# Nanobody variants against CdiI

The target is CdiI from Gammaproteobacteria.

Target sequence: MNIIYFWYGENGNKEPGCRSDVLSDDGLDLLACLFTDHGGQKYESSLAWLDEGLSRVNQVELGTLKVSDWSRDSWGVELKNGMARIYSLYDEDCSIAIALDDFKKALLGWEKFIQAG

Starting nanobody, numbered sequentially along the chain: QLQLVESGGGLVQPGGSLRLSCEASGSTFLIIEMAWYRQAPGKQRELVAWIADEDFRNYADSVKGRFTISRDNAKNTVYLQMNSLRPEDTAIYYCAAVLLPSAGIRLHWGKGTPVTVSS

Co-folded model of the target and the binder:
């Protein structure tokens, strides 16, 4: 699983972006859709929610929780049985599952990327 | 209707080089990003390289330093220069594009061009 991170725009108006190979059957980049879903807010306001997502991943990984869910405005992820199932809140047929460790690495990388910029 | 046509694939020895091309035609929408993906037999399609413009490009870790993506907007063409090729680079290589306007982040695909790296 590959993911790349980048900035769009200039100082004061820049937005973070990413692209991955975590694709739905009809070609949506589901990982990018989840990570860039800030609910119409500036991306900086969601940093605490990214930390919560990482906490939920860790709790499922450690077995403290059997299942957890981490959702944004239009996209979410179900964390269960060593897997992360990324899904659309509006289309139940739109989802993909990846290894929990791959999701954890991607989410950690996303947060670190945003914090460094 | 957008068409993406890849070319430049073939058989090459380890350590060799290939240059892939992808020409875009037939779209009335702006192509804002282009990318190369690859799919080896029995594996998932994986991201290789991405470009928005000449200052904004990035690569999968497995190809950094060996592959270079570039774009010629006058020809509506994206290229992938592949150097120091290895047997694990063997795959069908697909061109992909993201258009404006778009709901979500949806990729549009070419038909693919096969690359085989073996002695």
């Amino acid at each position: 699983m590959n993911i790349i991170y980048f900035w769009y725009g200039e100082n004061g108006n820049k937005e973070p972006g990413c692209r991955s190979d975590v694709l739905s059957d009809d070609g949506l980049d589901l990982l990018a859709c989840l990570f860039t879903d800030h609910g119409g807010q500036k991306y900086e306001s969601s940093l605490a929610w990214l930390d919560e997502g990482l906490s939920r991943v860790n709790q499922v990984e450690l077995g403290t929780l059997k299942v957890s869910d981490w959702s944004r405005d239009s996209w979410g992820v179900e964390l269960k049985n060593g897997m992360a199932r990324i899904y659309s809140l509006y289309d139940e047929d739109c989802s993909i599952a990846i290894a929990l460790d791959d999701f954890k690495k991607a989410l950690l990388g996303w947060e670190k990327f945003i914090q460094a910029g | 209707q957008l068409q993406l046509v890849e070319s430049g694939g073939g058989l090459v020895q380890p350590g060799g080089s290939l240059r892939l091309s992808c020409e875009a035609s037939g779209s009335t929408f702006l192509i804002i990003e282009m990318a190369w993906y690859r799919q080896a037999p029995g594996k998932q399609r994986e991201l290789v390289a991405w470009i928005a413009d000449e200052d904004f490009r990035n690569y999968a870790d497995s190809v950094k330093g060996r592959f270079t993506i570039s774009r010629d907007n006058a020809k509506n063409t994206v290229y992938l220069q592949m150097n120091s090729l290895r047997p694990e680079d063997t795959a069908i290589y697909y061109c992909a594009a993201v258009l404006l306007p778009s709901a979500g982040i949806r990729l549009h695909w070419g038909k693919g061009t096969p690359v085989t790296v073996s002695s």

All structures and binding outcomes described here are computed, and none has been measured.

## Trp50Tyr, Gly104Leu and Arg106Gly

Together, Trp50Tyr, Gly104Leu and Arg106Gly are predicted to diminish binding. In the starting nanobody, CDR2 Trp50 rests on target Ile4, Phe6 and Arg19. In CDR3, Gly104 grazes target Leu28 and Cys33, and Arg106 forms a salt bridge with target Asp26. The candidate cannot be placed reliably, and no single substitution can be blamed.

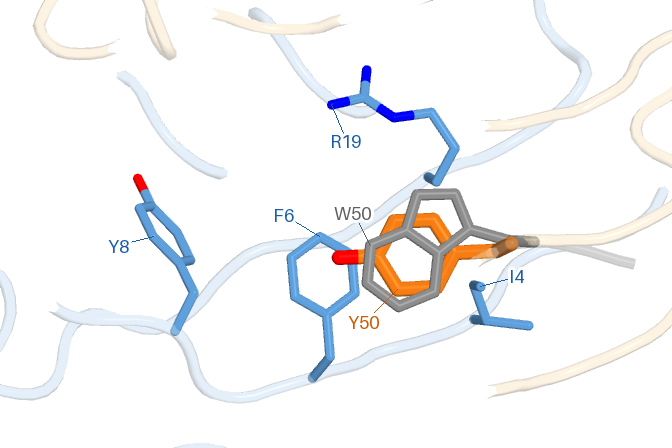
Trp50Tyr, with the old side chain gray, the new one orange, and target Ile4, Phe6, Tyr8 and Arg19 blue. The close-ups each come from a single predicted structure, whose polar contacts are dashed; only those that persist from model to model count as bonds in the text.

## Glu33Arg and Ile105Gly

Pairing Glu33Arg with Ile105Gly is predicted to diminish binding. CDR1 Glu33 forms a salt bridge with target Arg19, while CDR3 Ile105 packs against target Arg19, Asp29, Ala32 and Cys33. The candidate's pose is uncertain, but repulsion between arginines and lost hydrophobic packing are both plausible costs.

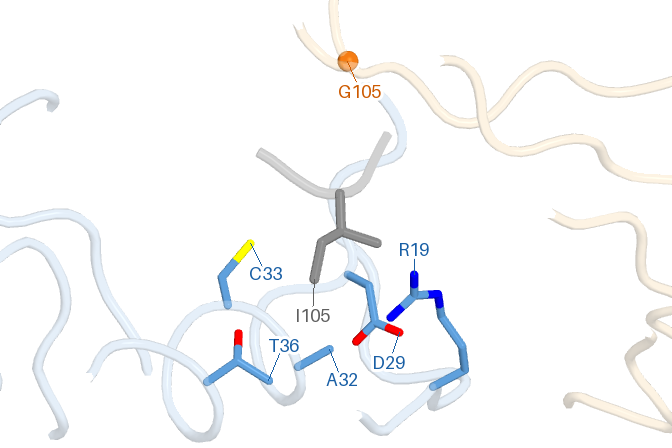
Ile105Gly overlaid on the earlier pose, with target Arg19, Asp29, Ala32, Cys33 and Thr36.

## Arg106Gly

Arg106Gly alone is predicted to diminish binding. Arg106 pairs with target Asp26, hydrogen-bonds to its backbone and lies against target Leu28. Glycine has no side chain to do this and may also loosen CDR3, though there is no dependable pose to tell these effects apart.

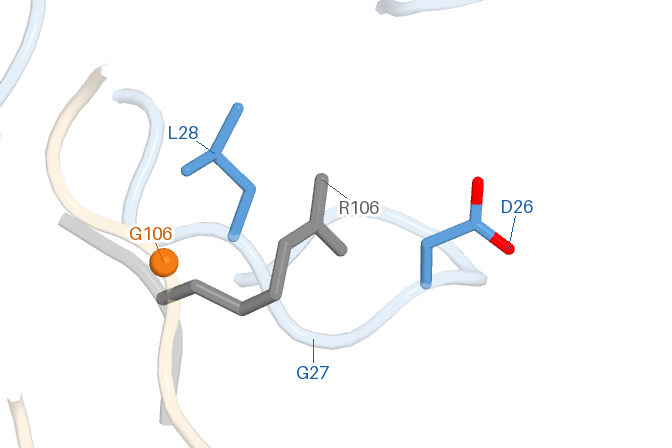
Arg106Gly beside target Asp26, Gly27 and Leu28.

## Glu33Ala

Predicted binding diminishes with Glu33Ala. Alanine lacks the carboxylate that hydrogen-bonds to target Tyr8 and pairs with target Arg19, and the candidate has no trustworthy placement. This isolated change suggests that the glutamate helps anchor CDR1.

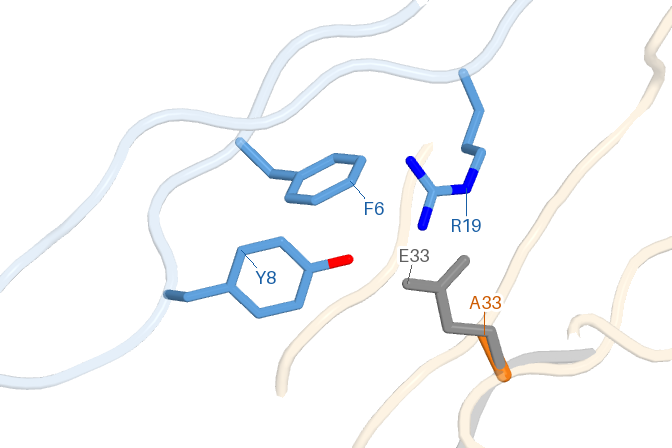
Glu33Ala overlaid on the earlier pose, with target Phe6, Tyr8 and Arg19.

## Leu107Arg

The CDR3 substitution Leu107Arg is predicted to diminish binding. Leu107 packs against target Leu23 and shares a backbone hydrogen bond with target Gly27. A long, charged side chain may suit this spot poorly, especially with target Arg19 nearby, but the new pose is unresolved. The starting nanobody remains the parent sequence, on which the next candidate is built.

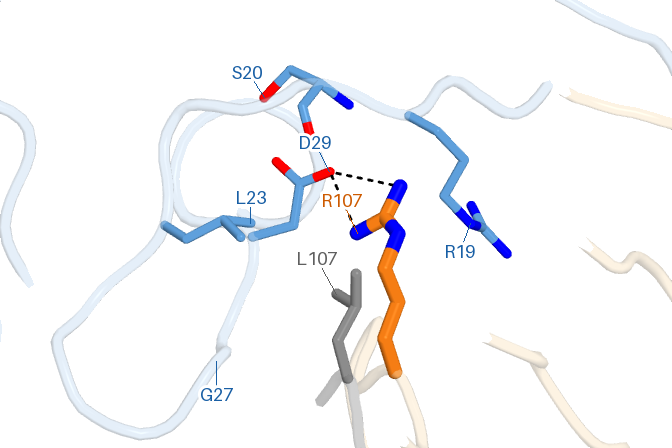
Leu107Arg among target Arg19, Ser20, Leu23, Gly27 and Asp29.

## Asn58Lys and Val98Thr

Together, Asn58Lys and Val98Thr are predicted to boost binding, and both enter the parent sequence. CDR2 Lys58 packs against target Ile4, as asparagine does. In CDR3, Val98 only brushes target Arg19, whereas the similarly sized threonine, with its hydroxyl, hydrogen-bonds to it. That bond may help, but neither substitution is tested alone. Elsewhere, binder Ile32 gains contact with target Tyr8, while binder Glu46 and Leu47 lose their hydrogen bonds to target Asn2.

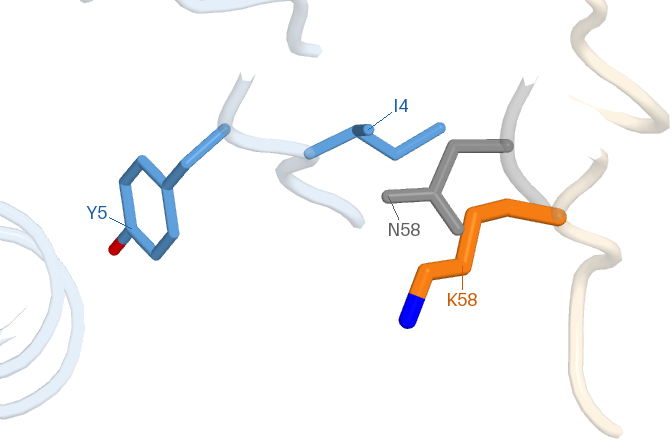
Asn58Lys beside target Ile4 and Tyr5.

## Phe56Ile

The CDR2 substitution Phe56Ile is predicted to boost binding and is carried forward. Neither the aromatic ring nor the smaller, branched isoleucine touches the target consistently, so the contacts do not explain the gain.

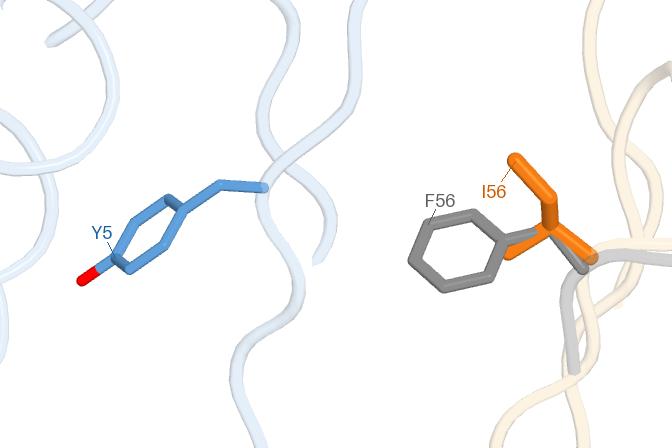
Phe56Ile shown with target Tyr5.

## Arg106Met

With Arg106Met, predicted binding diminishes. In the current parent sequence, Arg106 only skims target Leu28. Methionine packs against that leucine, but binder Ile32 loses contact with target Tyr8, and binder Trp109 loses a hydrogen bond to the backbone of target Gly27. These losses, or the missing charge, may outweigh the closer local packing.

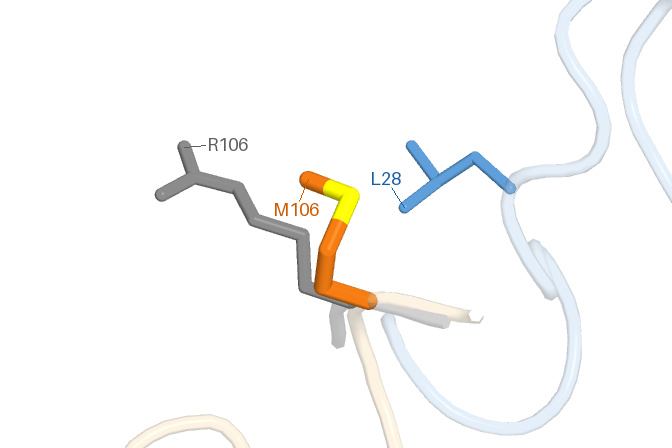
Arg106Met beside target Leu28.

## Ile32Gly

The CDR1 substitution Ile32Gly is predicted to leave binding about the same, and the parent sequence keeps isoleucine. Positions 32 and 100 of the binder lose contact with target Tyr8, and binder Thr98 loses its bond to target Arg19. Binder Leu47 trades packing against target Asn2 for a backbone hydrogen bond. The lost contacts therefore seem minor or compensated.

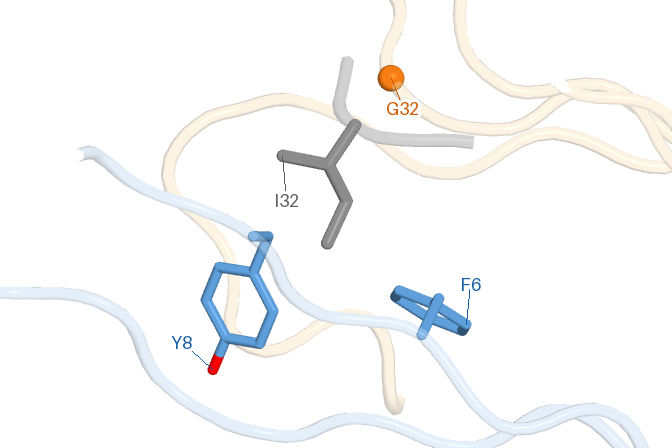
Ile32Gly beside target Phe6 and Tyr8.

## Glu33Asp and Ile105Val

The candidate carrying Glu33Asp and Ile105Val has diminished predicted binding. Asp33 keeps the salt bridge with target Arg19 but lacks glutamate's packing against target Phe6. Val105 retains the contact with target Cys33 and adds target Ala32 and a backbone hydrogen bond with target Asp29. Both side chains are one carbon shorter, so reach may matter, although the contacts do not clearly account for the result.

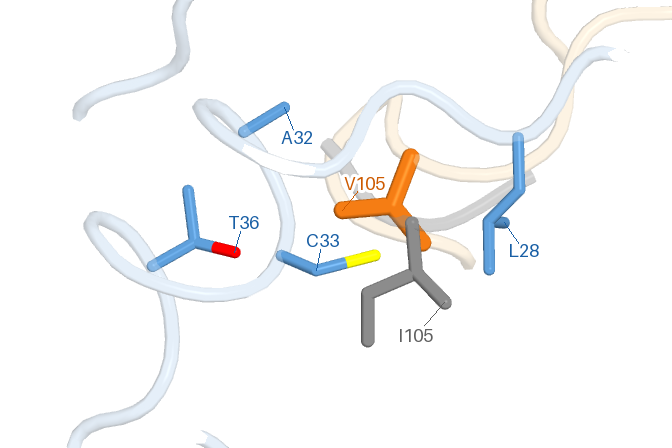
Ile105Val among target Leu28, Ala32, Cys33 and Thr36.

## Lys58Leu and Thr98Met

Combining Lys58Leu with Thr98Met is predicted to diminish binding. Leu58 keeps the contact with target Ile4 and adds target Phe6, while Met98 packs against target Arg19 in place of a hydrogen bond. Among other shifts, binder Glu33 gains a hydrogen bond to target Tyr8 and binder Ile32 loses contact with it. Extra hydrophobic contact at this pair of positions seems not to compensate for the polar groups removed.

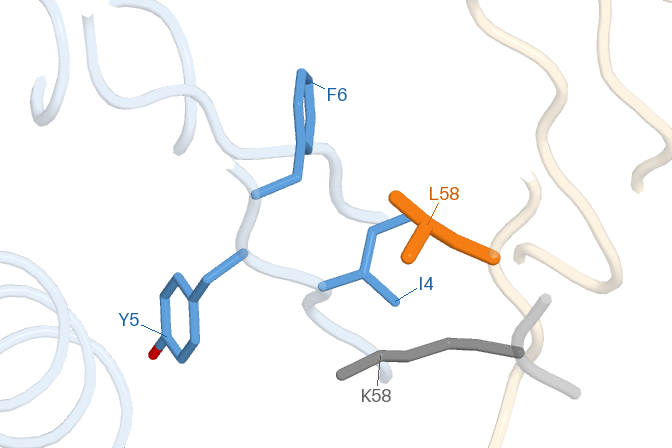
Lys58Leu beside target Ile4, Tyr5 and Phe6.

## Ile32Tyr, Gly104Ser and Ile105Met

As a set, Ile32Tyr, Gly104Ser and Ile105Met are predicted to boost binding, and all three join the parent sequence. Where Ile32 touches only target Tyr8, Tyr32 packs against both Phe6 and Tyr8 and hydrogen-bonds to the backbone of target Trp7. Met105 extends isoleucine's contact with target Cys33 to the helical residues Ala32 and Thr36. Ser104 makes no lasting contact, where glycine makes only glancing ones.

An aromatic ring on the strand and a longer, flexible side chain on the helix plausibly fit better, though their contributions cannot be separated. The gain comes despite binder Thr98 losing its bond to target Arg19.

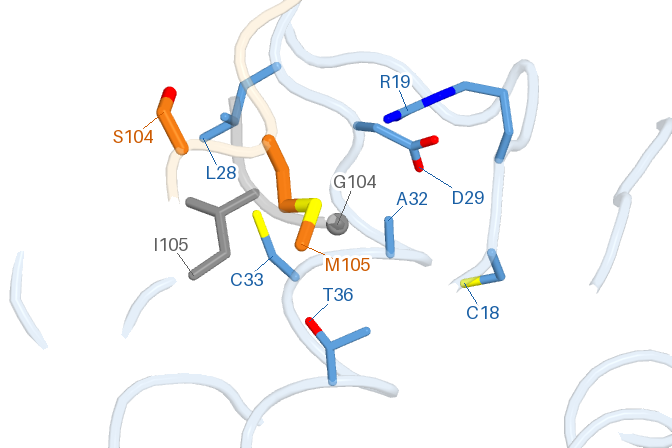
Ile105Met and Gly104Ser with target residues including Arg19, Ala32, Cys33 and Thr36.

## Glu33Tyr and Met105Val

Glu33Tyr with Met105Val is predicted to diminish binding greatly. Tyrosine cannot form the salt bridge with target Arg19, and valine may be too short to span target Ala32, Cys33 and Thr36 as methionine does. With no reliable pose, both explanations remain inferences.

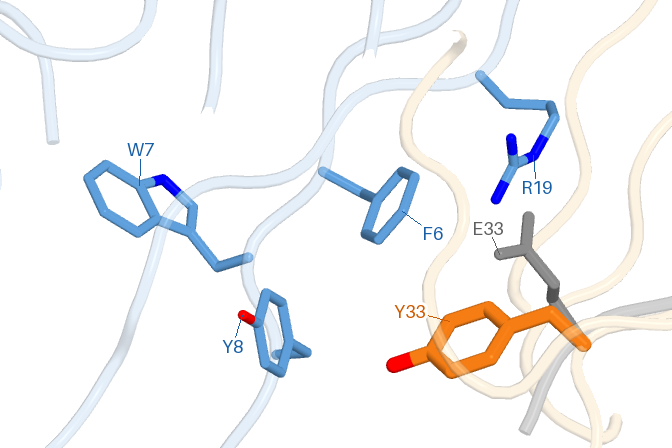
Glu33Tyr overlaid on the earlier pose, with target Phe6, Trp7, Tyr8 and Arg19.

## Glu33Leu and Arg106Tyr

With Glu33Leu and Arg106Tyr, predicted binding diminishes sharply. Leucine removes the charge facing target Arg19, and tyrosine replaces an arginine that only brushes target Leu28. The candidate's placement is uncertain, and earlier single substitutions suggest that either position could contribute.

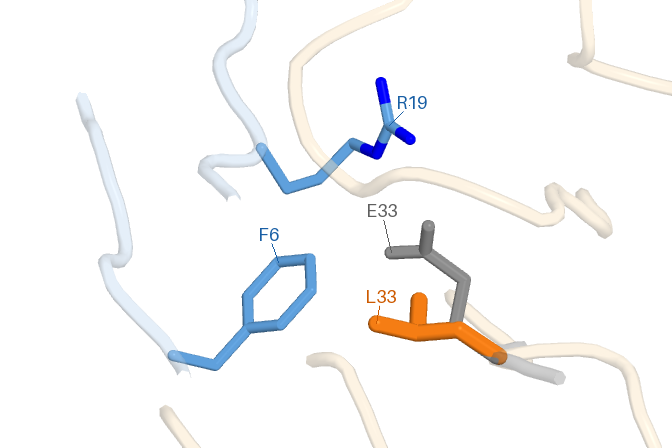
Glu33Leu overlaid on the earlier pose, with target Phe6 and Arg19.

## Glu54Asp, Met105Ile and Leu107Arg

The combination of Glu54Asp, Met105Ile and Leu107Arg is predicted to diminish binding severely. In the parent sequence, CDR2 Glu54 has no consistent target contact, Met105 covers the target helix, and Leu107 lies against target Arg19. No credible pose emerges. Isoleucine at 105 is tolerated in earlier designs while Leu107Arg is unfavorable alone, so the added positive charge is a likely contributor.

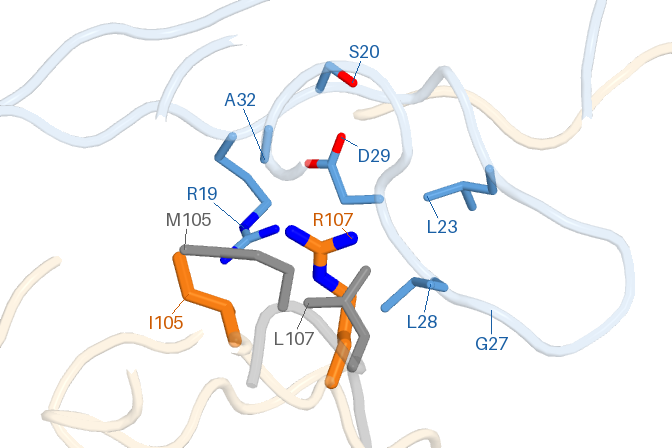
Met105Ile and Leu107Arg overlaid on the earlier pose, with target residues including Arg19, Leu23 and Ala32.

## Met105Gly, Arg106Pro and Leu107Pro

Introducing Met105Gly, Arg106Pro and Leu107Pro greatly diminishes predicted binding. The side chains that meet the target helix and target Arg19 are replaced, and the complex cannot be modelled with confidence. Consecutive prolines also restrict the backbone and remove its amide hydrogens, which may distort CDR3.

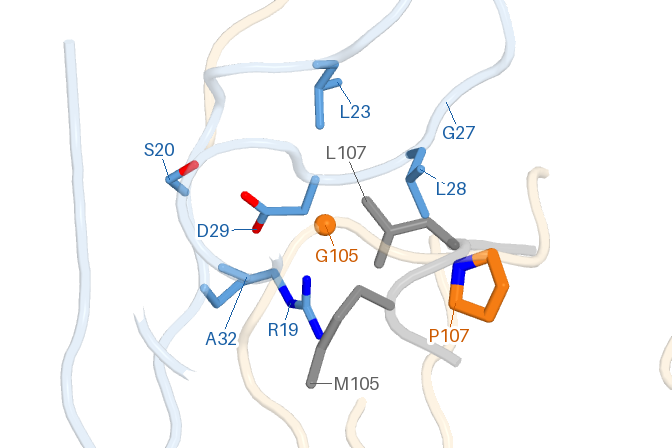
Met105Gly and Leu107Pro overlaid on the earlier pose, with target residues including Arg19, Leu23, Gly27 and Ala32.

## Trp50Tyr and Arg106Gly

Trp50Tyr and Arg106Gly together are predicted to diminish binding by a wide margin. Tyrosine's smaller ring may cover target Ile4, Phe6 and Arg19 less well than tryptophan, and glycine removes the light contact with target Leu28. The pose is unresolved, and since Arg106Gly is unfavorable by itself, the effect of Trp50Tyr remains unknown.

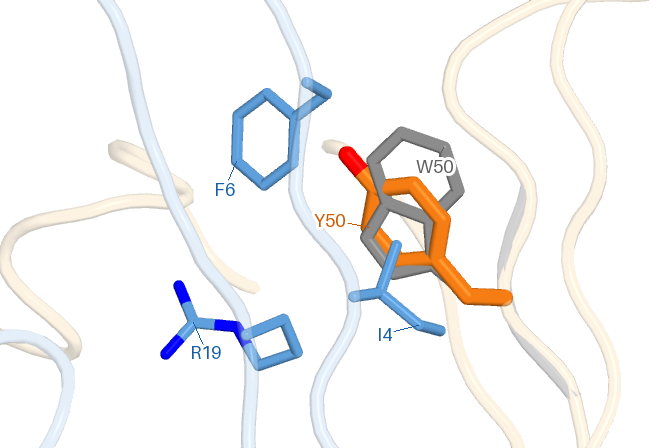
Trp50Tyr overlaid on the earlier pose, with target Ile4, Phe6 and Arg19.

## Ile32Tyr, Phe56Ile, Asn58Lys, Val98Thr, Gly104Ser and Ile105Met combined

The best design in the series carries these six substitutions and is predicted to bind far better than the starting nanobody, with a confidently modelled interface.

Final sequence: QLQLVESGGGLVQPGGSLRLSCEASGSTFLIYEMAWYRQAPGKQRELVAWIADEDIRKYADSVKGRFTISRDNAKNTVYLQMNSLRPEDTAIYYCAATLLPSASMRLHWGKGTPVTVSS

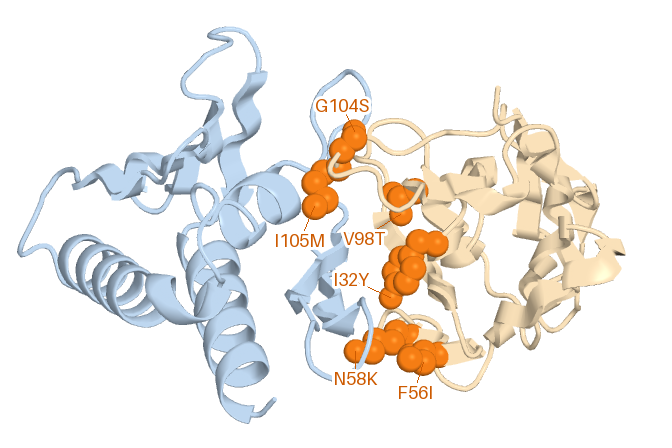
The whole final complex, with CdiI pale blue, the nanobody pale orange, and side chains that differ from the start as orange spheres.

## What the predictions favor against CdiI

The predictions favor a binder that surrounds target Arg19, with Glu33 supplying the opposite charge and Trp50 and Leu107 packing against it. On the target's strand, they favor aromatic side chains: binder Tyr32 meets Phe6 and Tyr8, and binder Trp50 meets Ile4 and Phe6. Binder Lys58 adds packing against target Ile4 and a hydrogen bond to the backbone of target Tyr5.

The target helix at Ala32, Cys33 and Thr36 appears to suit a long hydrophobic residue such as binder Met105. Framework residues Tyr37, Arg45, Leu47 and Trp109 cover the target loop around Asp21 and Leu23. Binder Ile56 and Arg106 are preferred despite little or no final contact, while Tyr32, Lys58, Thr98, Ser104 and Met105 are supported only in combination.

The predictions argue against removing the acid at binder position 33, replacing Arg106 or placing arginine at 107. More tentatively, they disfavor shortening 33 and 105 together, making both 58 and 98 hydrophobic, and introducing glycine or proline across positions 105 to 107.